# Editing a nanobody against an HTH arsR-type domain-containing protein

Target, an HTH arsR-type domain-containing protein from unclassified Thermoplasmatales: MQTQDVLGELNDYAGIFKLLGDPTRLHIMAILNLKELCVCELVELLSLSQSNISQHLAKLRSYSLVRERKEAQWIYYSINWERTTLLKEIMGLIRLDKDEIDAIMSFSRKDKCKI

Starting nanobody, numbered sequentially along its chain: QVQLQESGGGLVMTGGSLRLSCAVSGRTSDIATVAWFRQAPGKEREFVSGMIVQYDYPYSADSVKDRFTISRDKTKNTVYLQMNSLKPEDTAVYYCAANVYGSGNVNVDEDYFDYWGQGTQVTVSS

Co-folded model of the target and the binder:
């Protein structure tokens, strides 16, 4: 990135705001701010269908706001912090309550995503 | 861009206490997690305790969670490790480490920590 393009920067910010203007997607990002998680963990934390969560993750991925890491048959999601410094500012403003932080932190890789 | 300096190590008798300090400087607004690791002679470096800075949320390895407490002084940009009921097996070099945004916020794996102090020796004698 060499040339600053004011119009390009405005379009980029606008796209990010539009995508994060959905409460569920913003909540997913706030959870991923604490920990890399797979779809089934997000399903458990948010009590939404896997189809619903997967669709939101697909939208986030299409805007490069999240990264995927494949491990065997599982896909883990994390925030793509390099996408824009705006993400750090937005995530820094959001406060999850203690019960939710406790739930997020209780997941263990050995126990995750088993059926 | 982030510098970490440990202090407070030393020699202590079994059952004693020590408080380690980690002074954090540089671009401290980028730090997501500050953690303590330790390495005993001939062993791999292992996670001890960490703090999610945004929430002041502590988390610790099961082996020390009843005896060690991590805390932070926000005004001094300093993270502390209070070690109580020390045992000879706690003898190690203790390292302060920091993770920044862009590599995961919470982890116990040393590979996710970008910045490291030089270490401070803790020796627990019988």
């Amino acid at each position: 990135m060499q040339t600053q393009d004011v119009l390009g920067e405005l379009n980029d910010y606008a796209g990010i705001f539009k995508l994060l203007g959905d409460p569920t997607r913003l909540h997913i990002m706030a959870i991923l701010n604490l920990k890399e998680l797979c779809v089934c963990e997000l399903v458990e934390l948010l009590s939404l269908s896997q189809s619903n969560i997967s669709q939101h993750l697909a939208k986030l991925r299409s805007y490069s706001l999240v990264r995927e890491r494949k491990e065997a048959q599982w896909i883990y999601y994390s925030i793509n912090w390099e996408r824009t410094t705006l993400l750090k500012e937005i995530m820094g403003l959001i406060r999850l309550d203690k019960d939710e932080i406790d739930a997020i932190m209780s997941f263990s890789r050995k126990d995750k995503c088993k059926i | 861009q982030v510098q970490l300096q440990e202090s407070g190590g030393g020699l202590v008798m079994t059952g004693g206490s020590l408080r380690l300090s980690c002074a954090v400087s540089g671009r401290t607004s980028d730090i997501a997690t500050v953690a303590w690791f330790r390495q005993a002679p001939g062993k791999e470096r292992e996670f001890v305790s960490g703090m999610i800075v945004q929430y002041d949320y502590p988390y610790s390895a099961d082996s020390v969670k009843d005896r060690f407490t991590i805390s932070r002084d926000k005004t001094k940009n300093t993270v502390y490790l209070q070690m109580n009921s020390l045992k000879p097996e706690d003898t190690a070099v203790y390292y302060c480490a920091a993770n920044v945004y862009g590599s995961g916020n919470v982890n116990v794996d040393e590979d996710y920590f970008d910045y490291w102090g030089q270490g401070t020796q803790v020796t627990v004698s019988s």

All structures and binding outcomes here were computed by a predictive model, and none was measured experimentally.

## 1. Y55→F + Y59→L

The CDR2 edits Y55→F + Y59→L were predicted to weaken binding, so the starting design remained the baseline. F55 kept the tyrosine's packing against target L34, R95 and I101 and added L96, while either residue at binder position 59 only grazed target M105. Binder I52 lost its packing on that methionine, a possible cost that could not be assigned to either edit.

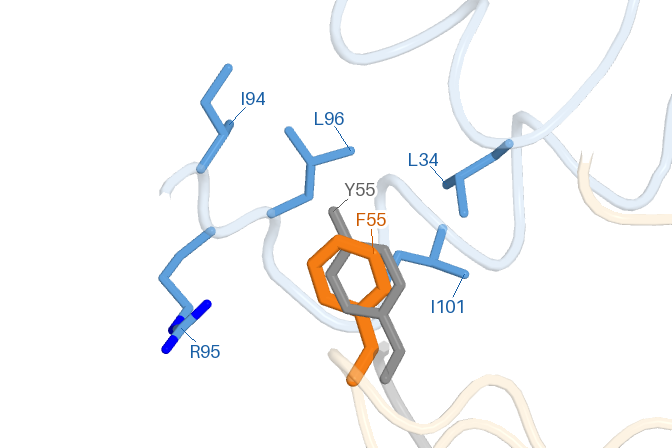
Y55→F beside target L34, R95, L96 and I101, with the old side chain gray, the new one orange and target residues blue. Here and below, any dashes link polar atoms that lie close in one sampled model; some don't hold up in repeat predictions, and the text doesn't count them.

## 2. D111→R

D111→R left predicted affinity about the same and was not kept. Neither side chain at this CDR3 position touched the target consistently, which probably explains why reversing the charge mattered so little.

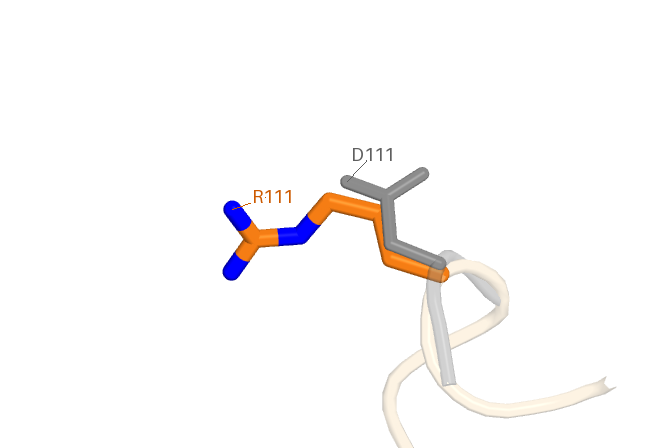
D111→R, with no target residue near enough to draw.

## 3. V106→I

V106→I was expected neither to help nor to hurt, and the baseline stood. In CDR3, valine had rested against target M105, whereas the larger isoleucine rested against target L34, apparently an even exchange of hydrophobic contacts.

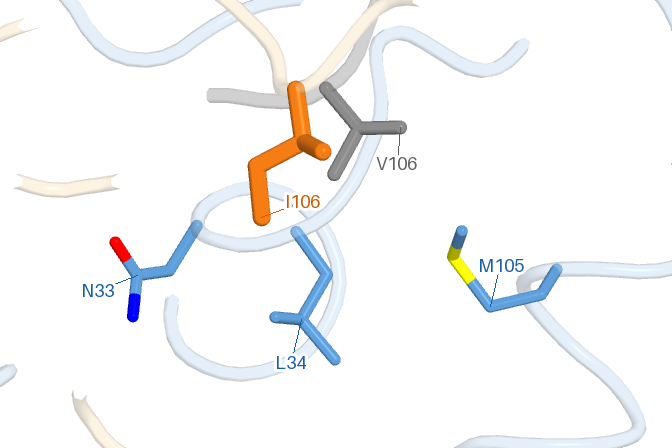
V106→I with target N33, L34 and M105.

## 4. G102→R + N105→L

With G102→R + N105→L, predicted affinity was higher, and the pair entered the baseline. Binder N105 had only brushed the target, but L105 packed against target N33 and L34 and formed backbone-to-backbone hydrogen bonds with them. Binder Y55 also gained a hydrogen bond to the backbone of target I94.

R102, like the glycine, hardly reached target W81. The contacts suggested that a nonpolar side chain at 105 seated CDR3 more closely, although neither edit was tested alone.

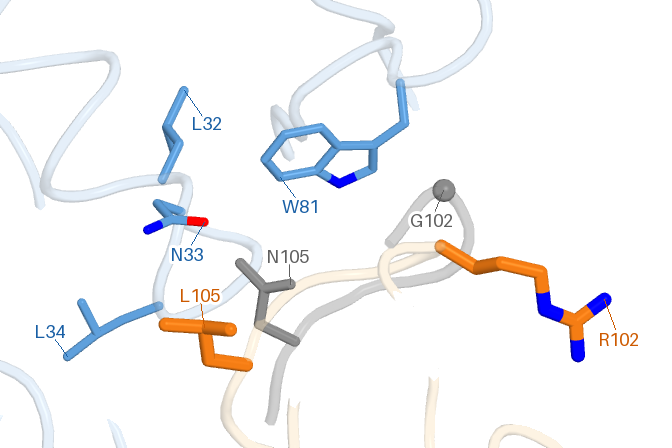
N105→L and G102→R with target L32, N33, L34 and W81.

## 5. T33→V + Y101→P + R102→G + G104→I

T33→V + Y101→P + R102→G + G104→I was predicted to strengthen binding and became the baseline. Where glycine had offered no side chain, I104 packed against target L34 and the adjoining loop residues K35 and E36. P101 gave up the tyrosine's packing on target W81 and K88, which the restored G102 only skimmed. Binder position 33, in CDR1, still made no lasting contact.

Binder D30 lost a salt bridge to target K88, and binder Q54 exchanged hydrogen bonds to target N33 and M91 for packing on R95. The new packing may have outweighed these losses, but the credit belonged to the edits as a group.

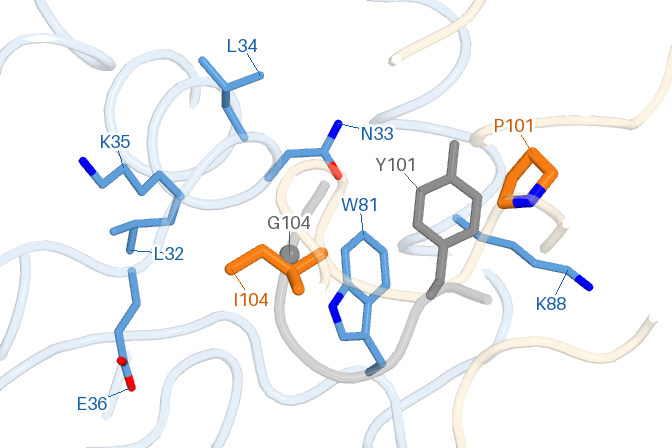
G104→I and Y101→P with target L34, K35, E36, W81 and K88.

## 6. S103→G

S103→G was expected to reduce affinity and was dropped. Both residues touched target N33 and W81 only lightly, yet the neighboring binder I104 lost its packing on target L34 and E36. Glycine's flexibility may have loosened CDR3, at a cost that new contacts from binder Q54 and Y55 did not repay.

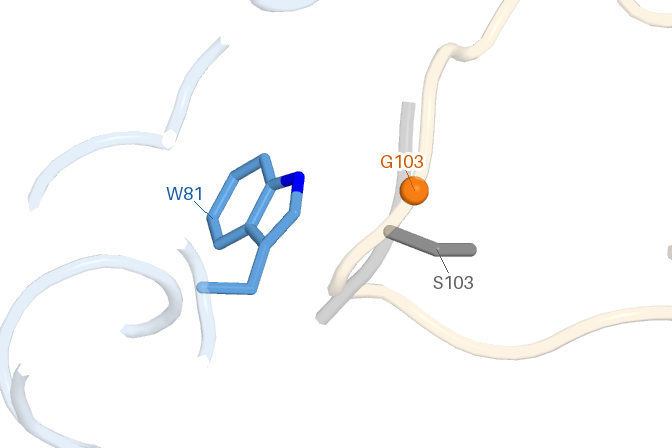
S103→G near target W81.

## 7. Y59→L

Predicted affinity was much lower with Y59→L alone, so tyrosine stayed. Either side chain merely grazed target M105, leaving the size of the loss unexplained locally. The effect may have been indirect: despite gains elsewhere, binder I104 lost its packing on target K35, and binder L105 its backbone hydrogen bond with target N33.

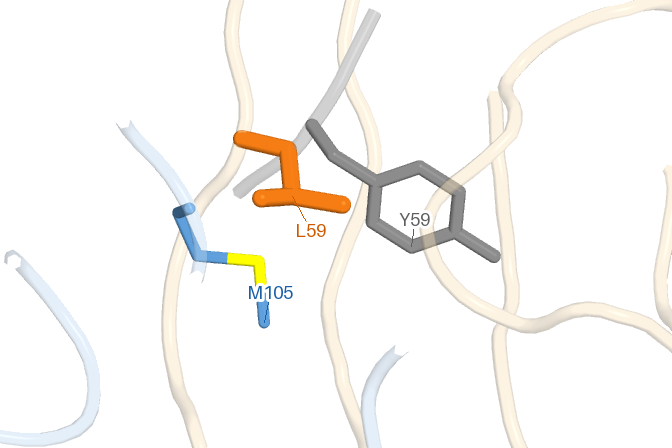
Y59→L near target M105.

## 8. Y55→F + G102→S

Y55→F + G102→S was expected to hurt greatly and was discarded. In this baseline, binder Y55 hydrogen-bonded to the backbone of target L96. Phenylalanine kept the ring packing but had no hydroxyl to make that bond. S102 hardly touched target W81, and binder I104 lost its packing on target L34. The missing hydroxyl was a plausible cause, though the serine could have contributed.

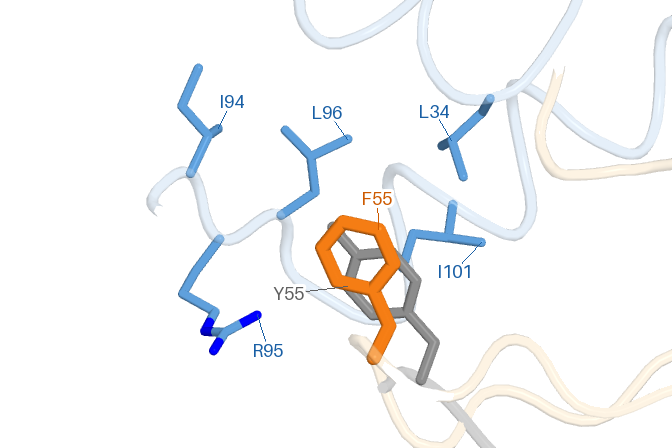
Y55→F with target L34, I94, R95, L96 and I101.

## 9. Y55→V + S103→L

Y55→V + S103→L was predicted to weaken binding sharply and was rejected. The variant could not be placed reliably on the target, so its contacts were unknown. Valine was probably too short to span target L34, R95 and I101 as tyrosine had, while leucine added bulk where serine had skimmed target N33 and W81.

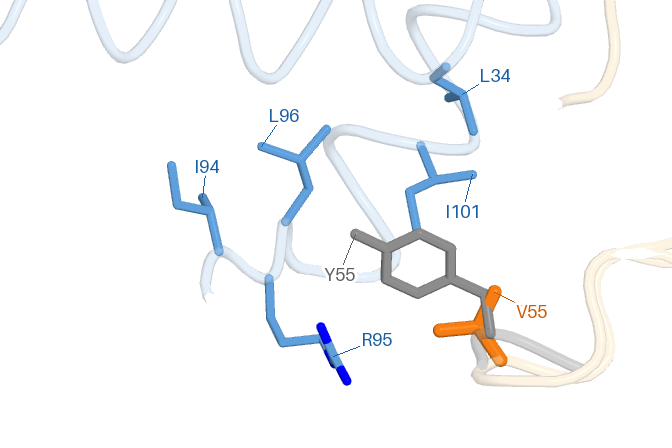
Y55→V laid onto the earlier design's pose, with target L34, R95, L96 and I101.

## 10. Y57→S + G102→L

After Y57→S + G102→L, predicted affinity was far lower, and the baseline held. Binder Y57 had lain against target I101 and M105 and hydrogen-bonded to target D102. Serine retained a hydroxyl but lacked the ring and its reach, and L102 may have crowded CDR3. No dependable bound arrangement emerged to check either idea.

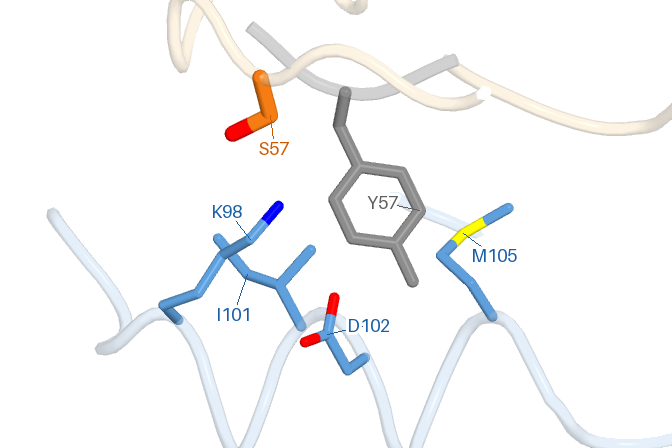
Y57→S with target K98, I101, D102 and M105.

## 11. S103→G + L105→V

S103→G + L105→V was expected to hurt and was not adopted. Leucine had packed against target N33 and L34, with a backbone hydrogen bond to N33, whereas the shorter, β-branched valine only brushed L34. G103 stayed at the fringe, near target W81. Because that glycine had already been unfavorable alone, valine's share was uncertain.

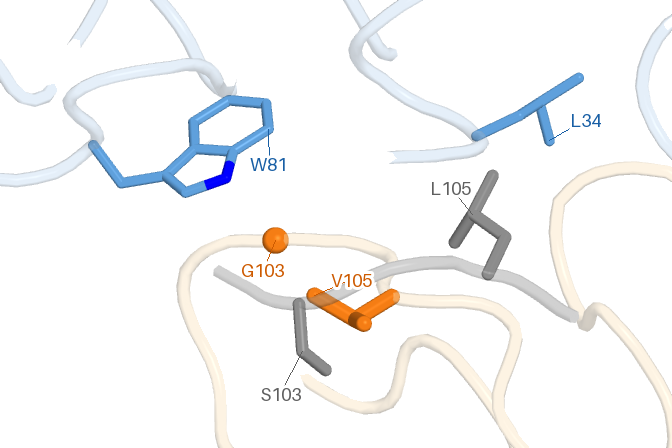
L105→V and S103→G near target L34 and W81, with the old binder laid onto the new pose.

## 12. P101→L + V106→G

P101→L + V106→G was expected to reduce affinity substantially and was set aside. L101, like proline, scarcely met target K88. Binder V106 had packed against target L34 and M105 and shared a backbone hydrogen bond with L34, all of which glycine lost. Since glycine can make the same backbone bond, valine's side chain may have been holding the main chain in position.

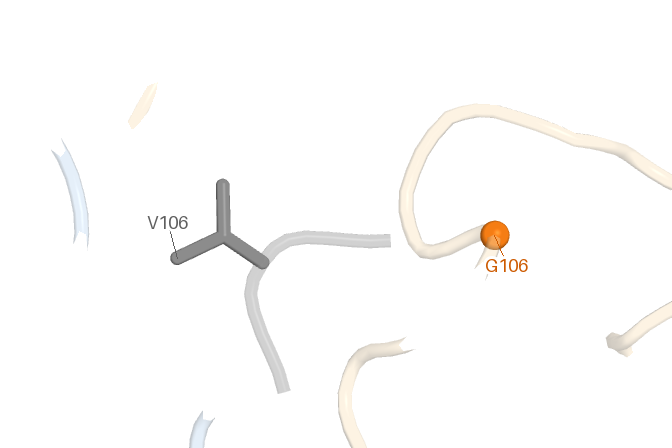
V106→G with the old binder laid onto the new pose and no target residue near enough to draw.

## 13. I52→E + P101→L + S103→R + L105→P

Predicted affinity was much lower for I52→E + P101→L + S103→R + L105→P, and none was retained. The complex was too uncertain to read. Proline lacks an amide hydrogen and constrains the backbone, so it may have disrupted the fit of binder position 105 against target N33 and L34. E52 also put a charge where isoleucine had grazed that nonpolar L34.

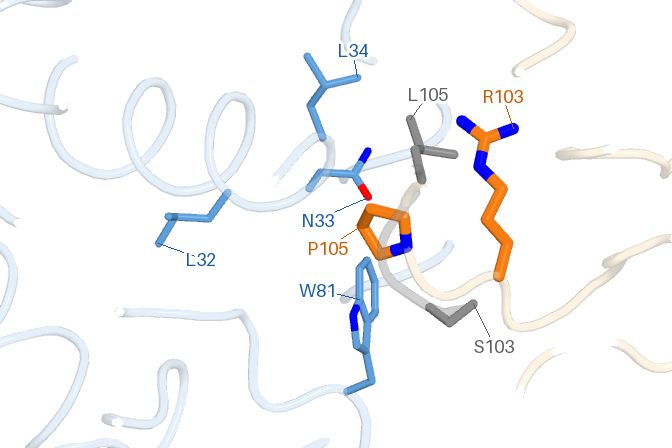
L105→P and S103→R laid onto the earlier design's pose, with target L32, N33, L34 and W81.

## 14. Y55→W + L105→W

Y55→W + L105→W was predicted to weaken binding severely, leaving the baseline in place. Both original residues had packed against target L34, and bulky indole rings may not have fitted around it. Tryptophan also lacked the hydroxyl that Y55 had offered the backbone of target L96. The new contacts could not be established.

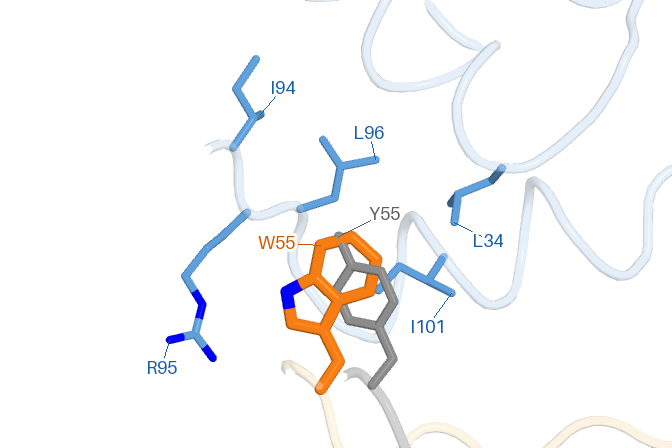
Y55→W with target L34, I94, R95, L96 and I101.

## 15. Q54→R + Y57→W + Y59→N + L105→F

Q54→R + Y57→W + Y59→N + L105→F was expected to hurt badly and was dropped. Arginine brought a positive charge where glutamine had leaned on target R95, W57 removed the hydroxyl suited to target D102, and F105 enlarged a residue already fitted against target N33 and L34. Without a trustworthy placement, these possible costs could not be separated from that of N59.

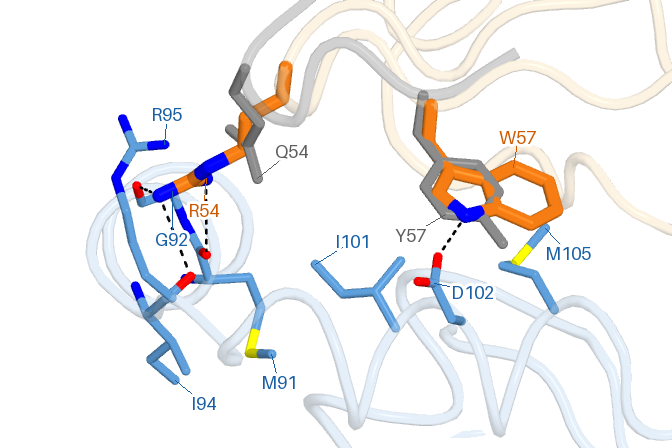
Y57→W and Q54→R with target M91, R95, I101, D102 and M105.

## 16. Y112→D

Y112→D was expected to enhance affinity and joined the baseline. Neither residue at this CDR3 position made a persistent target contact, and elsewhere binder Q54 lost its packing on target R95. The contacts did not explain the gain.

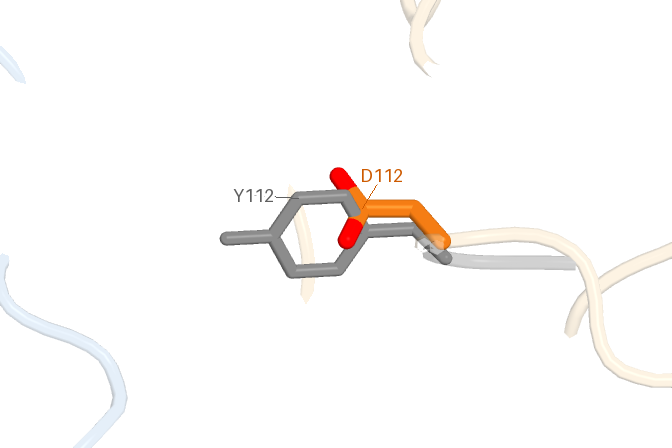
Y112→D, with no target residue within drawing range.

## 17. S103→G + V106→S

With S103→G + V106→S, predicted affinity was far lower, so neither was kept. G103 only skimmed target W81, and the small, polar S106 lost valine's hold on target L34 and M105. The nanobody shifted: its I104 came away from target L34 and K35, and its L105 lost the backbone bond with target N33. This suggested that these CDR3 contacts depended on one another.

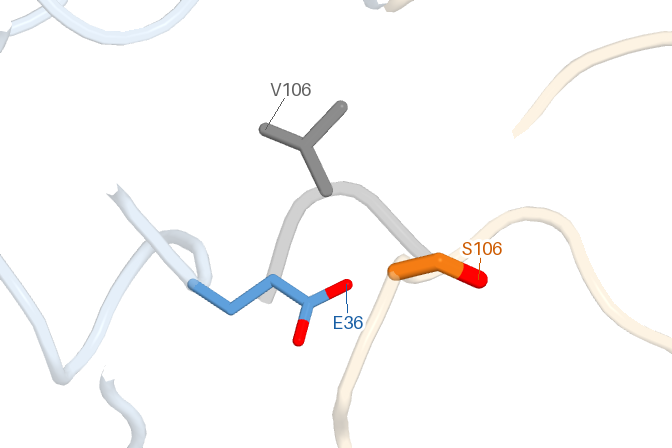
V106→S near target E36, with the old binder laid onto the new pose.

## 18. N99→R + V106→S

N99→R + V106→S was predicted to weaken binding greatly and was rejected. Binder position 99 had no stable contact before or after, while S106 left target L34 and M105 and merely brushed R109. The nanobody moved again, and its I104 lost target L34, K35 and E36. Losing the hydrophobic valine was the likely common thread with trials 12 and 17, though each included another edit.

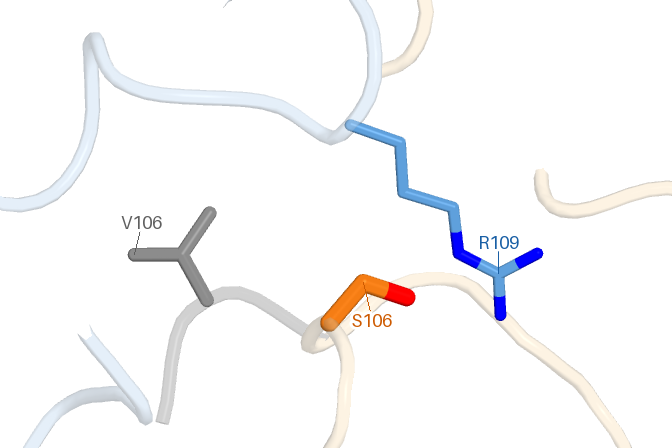
V106→S near target R109, with the old binder laid onto the new pose.

## What this target wants from a binder

The best design came from trial 16 and carried T33→V + Y101→P + G104→I + N105→L + Y112→D. Its predicted affinity was far higher than the starting design's, and its interface was modelled with confidence.

Final nanobody: QVQLQESGGGLVMTGGSLRLSCAVSGRTSDIAVVAWFRQAPGKEREFVSGMIVQYDYPYSADSVKDRFTISRDKTKNTVYLQMNSLKPEDTAVYYCAANVPGSILVNVDEDDFDYWGQGTQVTVSS

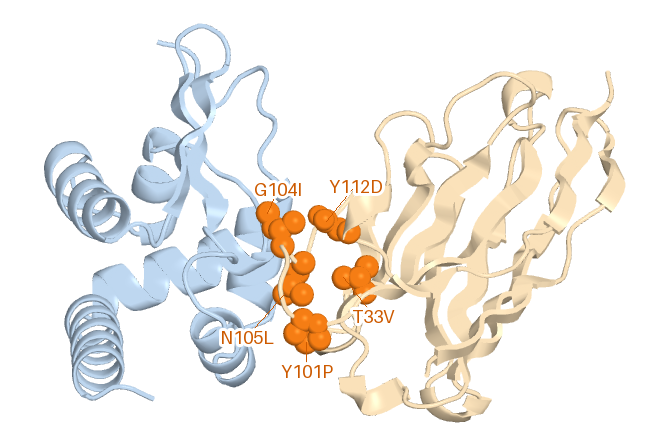
The whole final complex, with the target pale blue, the binder pale orange and side chains that differ from the start as orange spheres.

In CDR2, the predictions favored tyrosines that supplied both a ring and a hydrogen bond. Binder Y55 packed against target L34, R95 and I101 and bonded to the L96 backbone, while binder Y57 covered target I101 and M105 and bonded to D102.

In CDR3, they favored a run of medium-sized aliphatic residues, I104, L105 and V106, gathered around target L34, with backbone hydrogen bonds to target N33 and L34. Isoleucine was tolerated at 106 in the starting design. Binder Y59, S103 and D112 were also preferred despite little or no direct contact.

The predictions disfavored glycine at binder position 103 and leucine at 59. On the less direct evidence of combined edits, they also disfavored replacing Y55 or Y57, putting valine, proline or an aromatic residue at 105, and reducing 106 to glycine or serine.